Biochemist: Our target is YhbY, a ribosome assembly RNA-binding protein from Pseudomonadota, possibly one domain of it. The binder is an antibody Fv.
Target sequence: MELSDSQKKHLKGLAHDLNPVVMIGQHGLKPSIMEAIDQALEHHQLIKIRISADNRDLRDEWLAKILEHVSEASVIQKIGHIVVLYQRNPKKPDMTRHSS
Starting Fv, heavy then light chain: VH: QVQLKQSGAELVRPGASVKLSCKASGYPNTSKRLNWLKKRPGQGLEWIARIAKRRGDRYYNENFKDKATLTAEKSSSNVYMQLSSLTSEDSAVYFCARLEWTEESDKLFLYMVWGTGTTVTVSS VL: DIVMTQSQKFMSTSGGDRVSITCKTSQNIRYSVAWFQQKPGQSPKLLIYSSKKRHTGVSDRFTGSGSGTEFIFTISYAQSEDLADYFCHQSRSGPWTFGAGTKLELK

Co-folded model of the target and the binder:
Amino acid sequence: MELSDSQKKHLKGLAHDLNPVVMIGQHGLKPSIMEAIDQALEHHQLIKIRISADNRDLRDEWLAKILEHVSEASVIQKIGHIVVLYQRNPKKPDMTRHSS
Amino acid sequence: QVQLKQSGAELVRPGASVKLSCKASGYPNTSKRLNWLKKRPGQGLEWIARIAKRRGDRYYNENFKDKATLTAEKSSSNVYMQLSSLTSEDSAVYFCARLEWTEESDKLFLYMVWGTGTTVTVSS
Amino acid sequence: DIVMTQSQKFMSTSGGDRVSITCKTSQNIRYSVAWFQQKPGQSPKLLIYSSKKRHTGVSDRFTGSGSGTEFIFTISYAQSEDLADYFCHQSRSGPWTFGAGTKLELK
Repeated sequence: MELSDSQKKHLKGLAHDLNPVVMIGQHGLKPSIMEAIDQALEHHQLIKIRISADNRDLRDEWLAKILEHVSEASVIQKIGHIVVLYQRNPKKPDMTRHSS
Repeated sequence: QVQLKQSGAELVRPGASVKLSCKASGYPNTSKRLNWLKKRPGQGLEWIARIAKRRGDRYYNENFKDKATLTAEKSSSNVYMQLSSLTSEDSAVYFCARLEWTEESDKLFLYMVWGTGTTVTVSS
Repeated sequence: DIVMTQSQKFMSTSGGDRVSITCKTSQNIRYSVAWFQQKPGQSPKLLIYSSKKRHTGVSDRFTGSGSGTEFIFTISYAQSEDLADYFCHQSRSGPWTFGAGTKLELK
């Protein structure tokens, strides 16, 4: 469950070119968004989401609620409105291993 | 209101296994995780494991990975936890619990709903 | 694992006084703390979530505060019905972890 610094750095590199797959904006955090994040993590393991709340405190509150739902997920990176999340799916290849 | 109904009390012998059940009522089958917790007298609650019933993914506390096994029925709201190789340390009240969400004034709130609890007593 | 520490195992009240219980966490969890009340033979009852938000139907005598690594739960006017175990909980990161609890007793 806990990722090493090396694994996080590797995942950050993989996330660099990702586009956000879930966007949270004017309608706020909704049950459908919670479900979309869960499904995206299951499907992709490593995802980028955009949280465009009116202020940082609200953005942080929404992220906290997301993490309460997908509590198996790790925050890999958080820059501005962008958050990179990782959740291992044992049915898929392990992304934390460096390819040679 | 979501209610989590748990199976009745169990009196079991050391070395045996027991299977506890938890059923959610009043809600459709969802991706919400169902969690299992252990409470012994004089000790804090311990999280055992959770299952995302829709996809069947199971997540275990490292301390319980060799003790507990979660399963779920695909056609119902039933989730089961089997406890194996029982010892006196396994005597406890076991709760299932699930985070719920609700919208109030266009804001999303999360809260925990608890099951009724199942007492397991491992006799010598 | 995120360790949740409640330093007081017991607290006493004469009734009508203010009671405060502290929960310290081993990692910054921002506002992701809930407080529960549990009476013997009952399931835990949610009082406070997200550090400060009172659950529906919970008396306004119960308040929560704090962020980061230190959280405080307060009963502003303790009553006999408040005699119970109180524990903090974090659900931000698995595994879920709980404080060991603080038992509120009559003095």
Where does the antibody sit?

Structural biologist: On two helices, roughly P31 to E42 and D57 to H69, plus the loops around L29, S71 and R88. The surface is rich in acids, including E35, D38, E42, D60, E68 and E72, with a greasy patch around P31 and M34. H: and L: mark the antibody chains, each numbered straight through from its first residue; names without a prefix belong to the target. Structures and outcomes here are all computed, and only experiments could confirm any effect on binding.

Biochemist: What holds the starting model together?

Structural biologist: Arginines H:R33, H:R50, H:R54 and H:R55 face the acids. From CDR-H3, H:W101, H:L108 and H:L110 cover the greasy patch, while H:E103 pairs with K30. The light chain adds L:R30 against D60 and a backbone hydrogen bond from L:G94 to S71.

Biochemist: First trial, in CDR-H2: what would you expect from H:R54S?

Structural biologist: Much weaker binding, by prediction. H:R54 forms salt bridges with D38 and E42, and the serine makes no lasting contact with the target. Losing a positive charge that faces two acids probably explains it. The starting design remains the baseline.

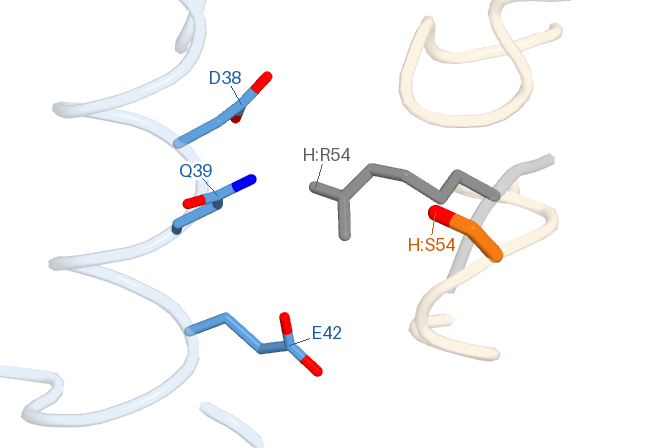
H:R54S, with the old side chain in gray, the new one in orange and target residues D38, Q39 and E42 in blue. In every panel, a dashed line is a polar contact in that particular model; the discussion ignores those that don't recur across predictions.

Biochemist: Now CDR-H3. If H:L99R were made, would you call the result a stronger or weaker binder?

Structural biologist: Weaker, according to the model. H:L99 rests against E68, and the arginine forms a salt bridge with that same acid. Elsewhere, however, H:S31 loses its hydrogen bond to E35 and H:R55 its salt bridge with D38. Those losses may outweigh the new charge pair. The baseline is unchanged.

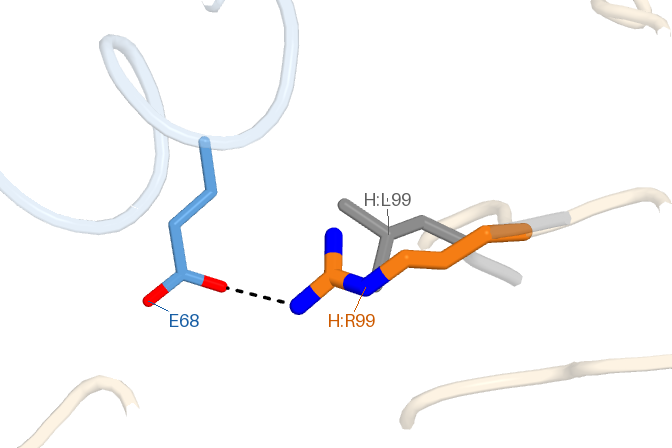
H:L99R beside target residue E68.

Biochemist: I only have budget for variants that improve binding. Does the pair H:R55N and L:R30L, in CDR-H2 and CDR-L1, qualify?

Structural biologist: It qualifies; predicted binding goes up. That is surprising, because charge pairs disappear. H:R55 bridges D38 and E42, whereas the asparagine keeps only a hydrogen bond and contact with E42. L:R30 pairs with D60 but also sits near K78, a like charge; the leucine has no steady contact. The contacts don't explain the gain, and the two substitutions can't be separated. Both carry forward into the new baseline.

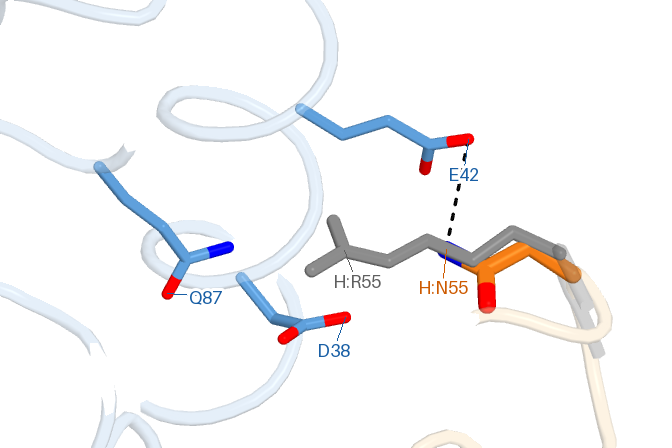
H:R55N with target residues D38, E42 and Q87.

Biochemist: Next along CDR-H2, does H:D57Q impair binding?

Structural biologist: No, it is predicted to improve it. In the baseline, H:D57 only grazes K91. The glutamine hydrogen-bonds to N89, and it also removes a negative charge from an antibody facing many acids. Either could contribute. H:Q57 joins the baseline.

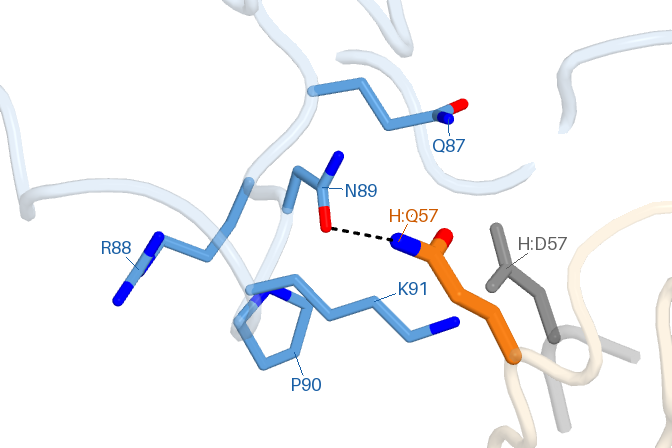
H:D57Q with target residues Q87, R88, N89, P90 and K91.

Biochemist: What about CDR-H1? What would you expect from H:S31N?

Structural biologist: Far weaker binding, by prediction. The asparagine keeps the serine's hydrogen bond to E35 and even adds contact with it. But H:R54 loses its salt bridge with D38, H:Q57 its bond to N89, and H:L110 its hold on M34. The larger side chain may be crowding a tight spot. H:S31 stays in the baseline.

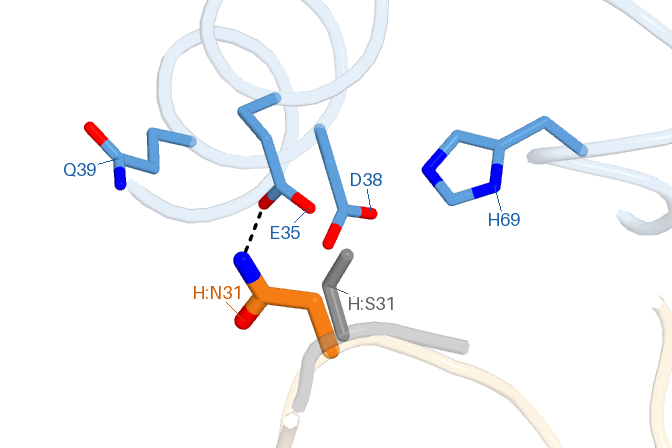
H:S31N with target residues E35, D38, Q39 and H69.

Biochemist: Two CDR-H3 substitutions together, H:L108I and H:L110K. Stronger or weaker?

Structural biologist: Much weaker, the model suggests. At 108, isoleucine still covers L29, P31 and M34, but the backbone hydrogen bond to K65 is gone. At 110, leucine lies against M34, K65 and E68; lysine swaps that for a salt bridge with E68. Putting a charge where a greasy side chain met M34 could be costly, though this trial can't assign blame. Both leucines stay.

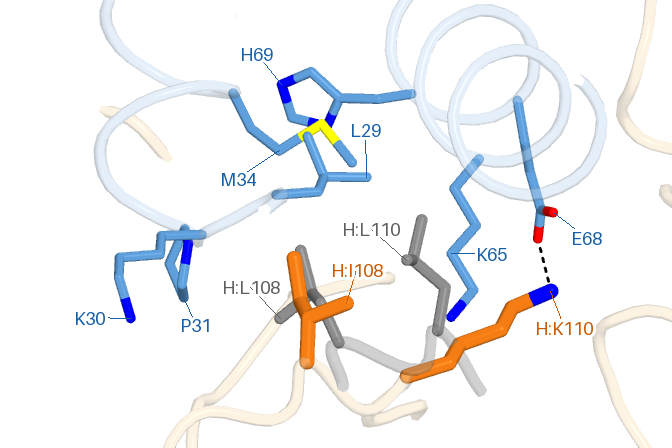
H:L108I and H:L110K with target residues L29, K30, P31, M34, K65, E68 and H69.

Biochemist: Over to the light chain, CDR-L3. Does L:G94T earn a place in a budget reserved for improvements?

Structural biologist: It doesn't; predicted binding is flat. The backbone bond to S71 survives, and threonine adds a hydrogen bond and contact with E72. Meanwhile H:Q57 loses its bond to N89, which may offset the gain. The baseline keeps L:G94.

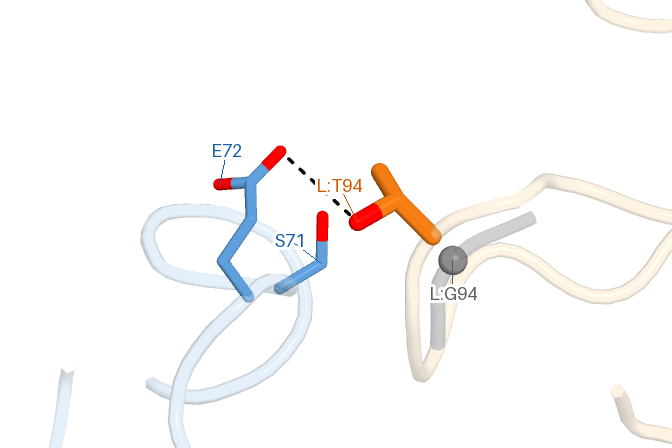
L:G94T with target residues S71 and E72.

Biochemist: Do H:E103Q and L:R92L, made together, impair binding?

Structural biologist: Yes, severely, by prediction. H:E103 has a salt bridge with K30 and touches P31; glutamine, which is uncharged, is left with only marginal contact there. L:R92 lies on L67, and leucine covers A64 as well. The lost charge pair is a plausible cause, but the substitutions weren't tried apart. Neither is kept.

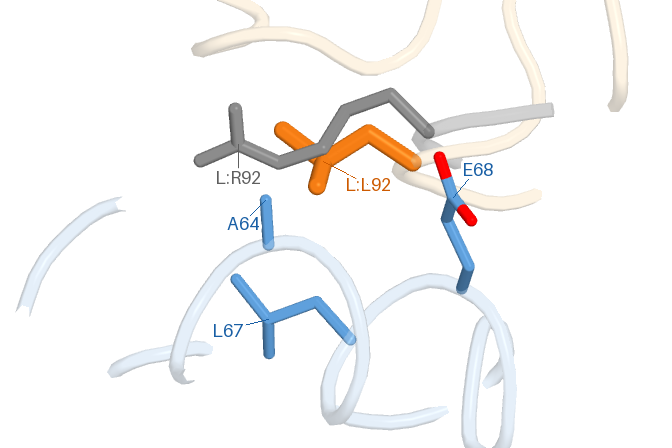
L:R92L with target residues A64, L67 and E68.

Biochemist: Still in CDR-L3, what would you expect from L:S91A?

Structural biologist: Much weaker binding, by prediction. L:S91 hydrogen-bonds to E68 and sits against it. Alanine has no hydroxyl, so that bond goes and only faint contact remains. H:L99 also leaves E68. Losing the polar partner for an acid probably matters. The serine stays in the baseline.

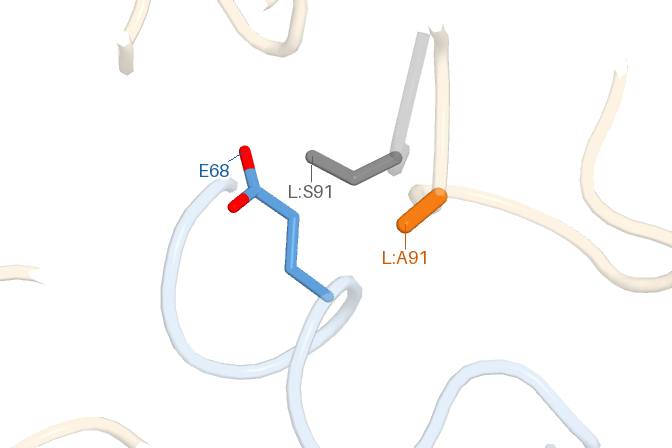
L:S91A beside target residue E68.

Biochemist: In CDR-H2, would H:Y59R make a stronger or weaker binder?

Structural biologist: Much weaker, as modelled. That isn't obvious from position 59 itself: the tyrosine lies against E72, and the arginine does too while also reaching M1. Light-chain contacts at A64 and E68 are lost, though. Perhaps the aromatic ring suits this spot better than a flexible charge, but the contacts alone don't settle it. H:Y59 stays.

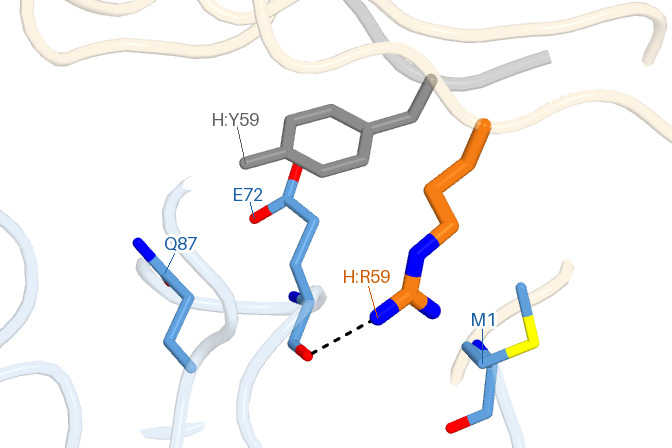
H:Y59R with target residues M1, E72 and Q87.

Biochemist: Back to the serine facing E68. Does L:S91D qualify as an improvement?

Structural biologist: It doesn't; predicted binding drops sharply. The model can't place this variant reliably on the target, so there are no new contacts to read. An aspartate would set a negative charge against E68, and repulsion is the likely reason. The baseline holds.

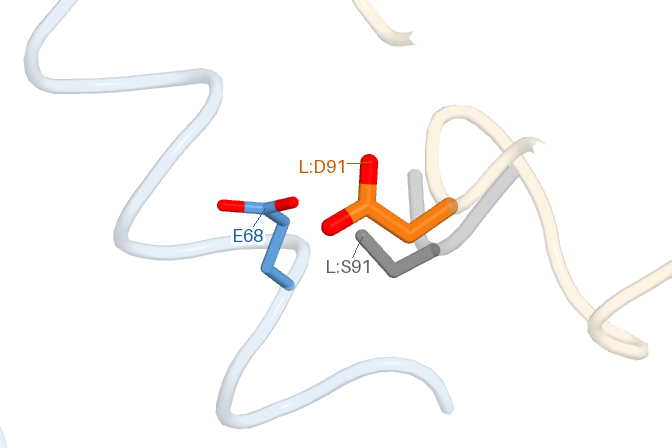
L:S91D laid onto the earlier design's pose, beside target residue E68.

Biochemist: Then try the opposite charge, alongside a greasy residue in CDR-H2: H:Q57I with L:S91R. Is binding impaired?

Structural biologist: Yes, badly, by prediction. L:R91 does form a salt bridge with E68, and H:I57 gains contact with E42, P90 and K91. But the glutamine's bond to N89 goes, as do H:S31's bond to E35 and H:L99's contact with E68. Isoleucine can't replace glutamine's polar bond, and arginine is far bulkier than serine. Either might hurt; the pair can't say which. Both are dropped.

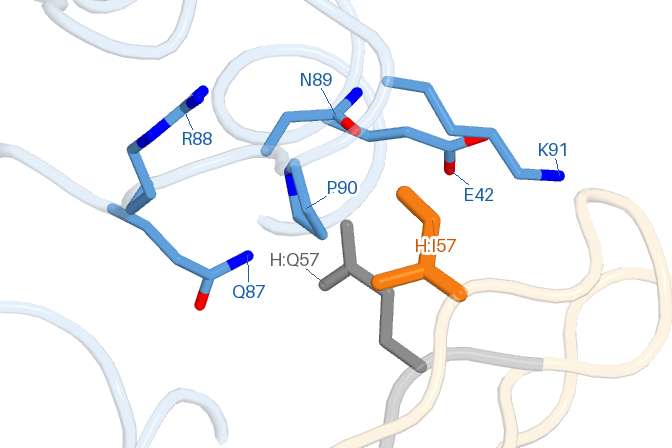
H:Q57I with target residues E42, Q87, R88, N89, P90 and K91.

Biochemist: Asparagine failed at H:31, so what would you expect from the smaller step, H:S31T?

Structural biologist: Again far weaker binding, by prediction. Threonine rests against E35 but loses the hydrogen bond. Nearby, H:W101 leaves P31 and H:L110 leaves M34 and K65. Asparagine kept the bond and still fared badly, so added size is the explanation that fits both. The serine stays.

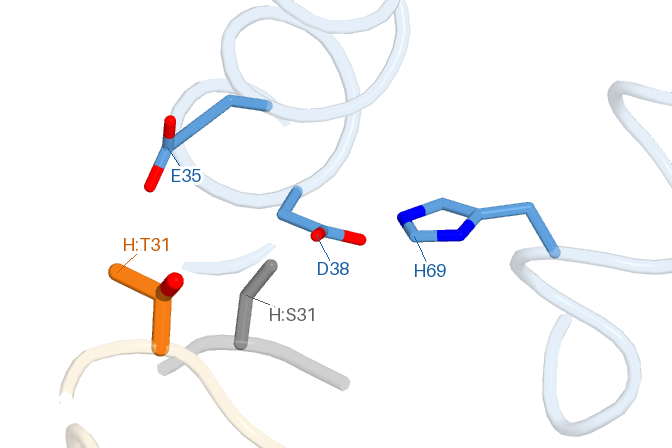
H:S31T with target residues E35, D38 and H69.

Biochemist: CDR-L1 now carries a leucine. With L:L30V, stronger or weaker?

Structural biologist: Neither; it is predicted to be comparable. L:L30 now lies against D60 and A64, whereas the shorter valine has only slight contact with A64. L:R92 picks up contact with A64, which may compensate. The baseline keeps leucine.

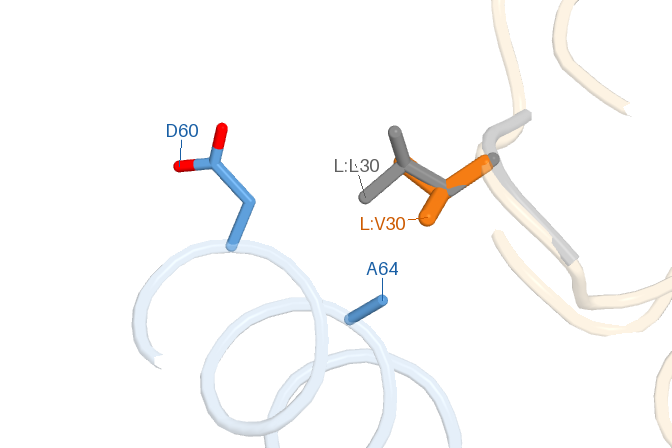
L:L30V with target residues D60 and A64.

Biochemist: Threonine changed little at L:94. Does L:G94V qualify?

Structural biologist: It qualifies; predicted binding goes up. The backbone bond to S71 remains, and valine adds contact with S71 and E72. H:R33 also gains contact with H69 and E72, despite losses at H:S31, H:R54 and H:N55. Threonine touched E72 too without helping, so contact there isn't the whole story; valine's nonpolar character may matter. L:V94 enters the baseline.

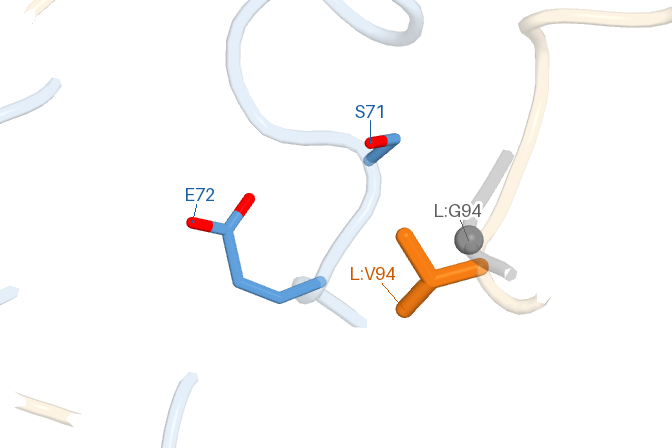
L:G94V with target residues S71 and E72.

Biochemist: In this new background, does H:L99R still impair binding?

Structural biologist: No; binding is predicted to stay about level. The arginine both touches E68 and forms a salt bridge with it. H:W101 gains a hydrogen bond to K65's backbone but leaves P31, and H:L108 leaves M34. Gains and losses seem to balance here, unlike in the earlier background. With no improvement, leucine stays.

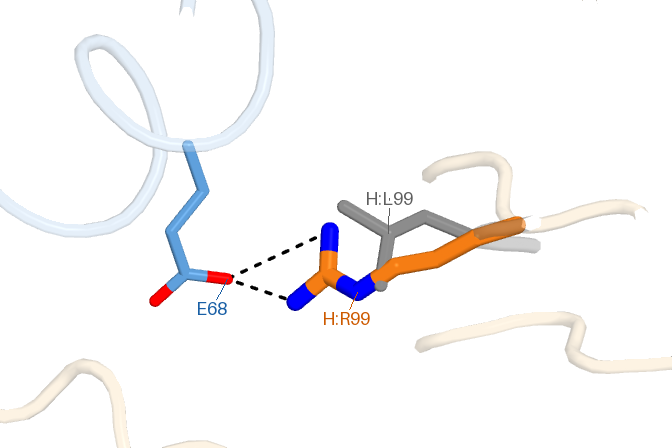
H:L99R beside target residue E68, in the later background.

Biochemist: What would you expect from H:P28T, in CDR-H1?

Structural biologist: Roughly unchanged binding, by prediction. Neither proline nor threonine has a steady contact with the target, so a small effect makes sense. The baseline keeps proline.

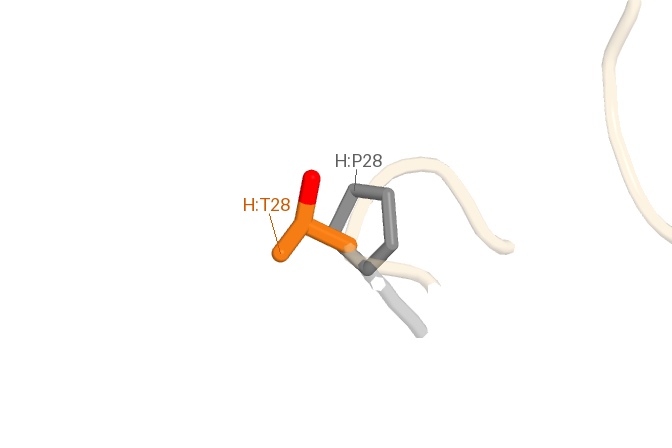
H:P28T, with no target residue close enough to be drawn.

Biochemist: And H:T102I in CDR-H3: stronger or weaker?

Structural biologist: Weaker, the model says. Threonine has no steady target contact, and isoleucine only brushes P31. Around it, H:W101 leaves P31, H:L99 leaves E68 and H:L108 leaves M34. The greasy residue may disturb its neighbors while offering little itself. Threonine stays.

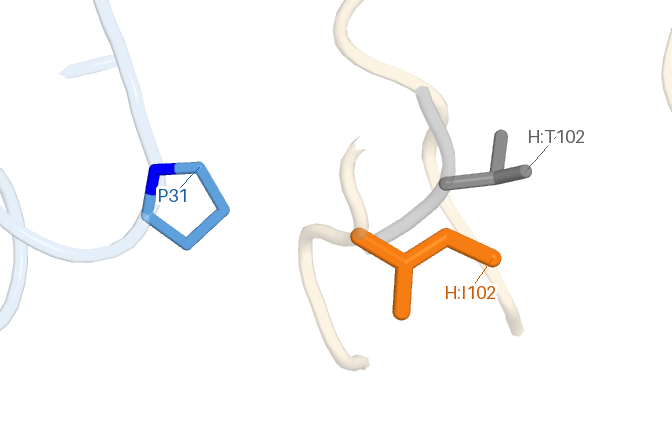
H:T102I with target residue P31.

Biochemist: So which design stands at the end?

Structural biologist: The baseline carrying H:R55N, L:R30L, H:D57Q and L:G94V. It is predicted to bind far better than the start.
Final Fv, heavy then light chain: VH: QVQLKQSGAELVRPGASVKLSCKASGYPNTSKRLNWLKKRPGQGLEWIARIAKRNGQRYYNENFKDKATLTAEKSSSNVYMQLSSLTSEDSAVYFCARLEWTEESDKLFLYMVWGTGTTVTVSS VL: DIVMTQSQKFMSTSGGDRVSITCKTSQNILYSVAWFQQKPGQSPKLLIYSSKKRHTGVSDRFTGSGSGTEFIFTISYAQSEDLADYFCHQSRSVPWTFGAGTKLELK

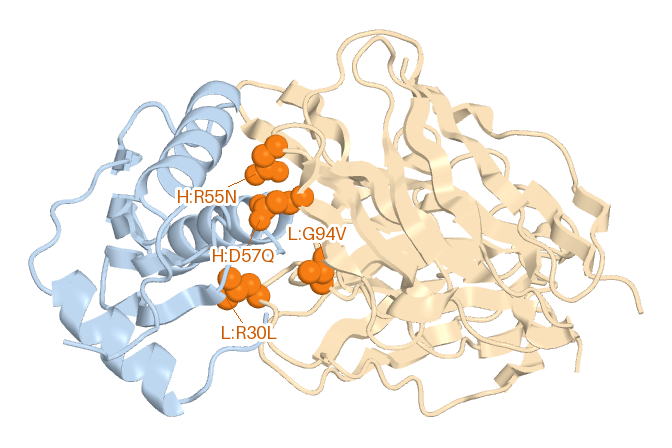
The whole final complex, with the target in pale blue, the binder in pale orange and the side chains that differ from the start as orange spheres.

Biochemist: What does this target want from a binder?

Structural biologist: The predictions favor positive charge placed selectively. H:R33 and H:R50 pair with acids in the final model but were never varied; H:R54 was, and serine there was costly. More arginine isn't automatically better: H:R55 was given up within a winning pair, and arginine at H:59 did badly.

Biochemist: And the rest of the heavy chain?

Structural biologist: Keep CDR-H3 greasy where it meets P31, M34 and K65, through H:W101, H:L108 and H:L110. The tryptophan is untested, and the leucines were only changed together. H:L99 tolerates arginine only in the later background. Keep H:S31 small, H:Y59 aromatic, and H:57 polar and uncharged, though isoleucine there was tried only in a pair. An acid at H:E103 suits K30, with similar doubt. Avoid a greasy residue at H:102.

Biochemist: And the light chain?

Structural biologist: Keep serine at L:91, small and able to hydrogen-bond to E68; alanine and aspartate both did badly, and arginine did so in a pair. Valine is favored at L:94, where threonine gave no gain. At L:30, leucine and valine look interchangeable. Above all, don't judge a substitution by its new contact alone: several gained one and were still predicted to bind worse.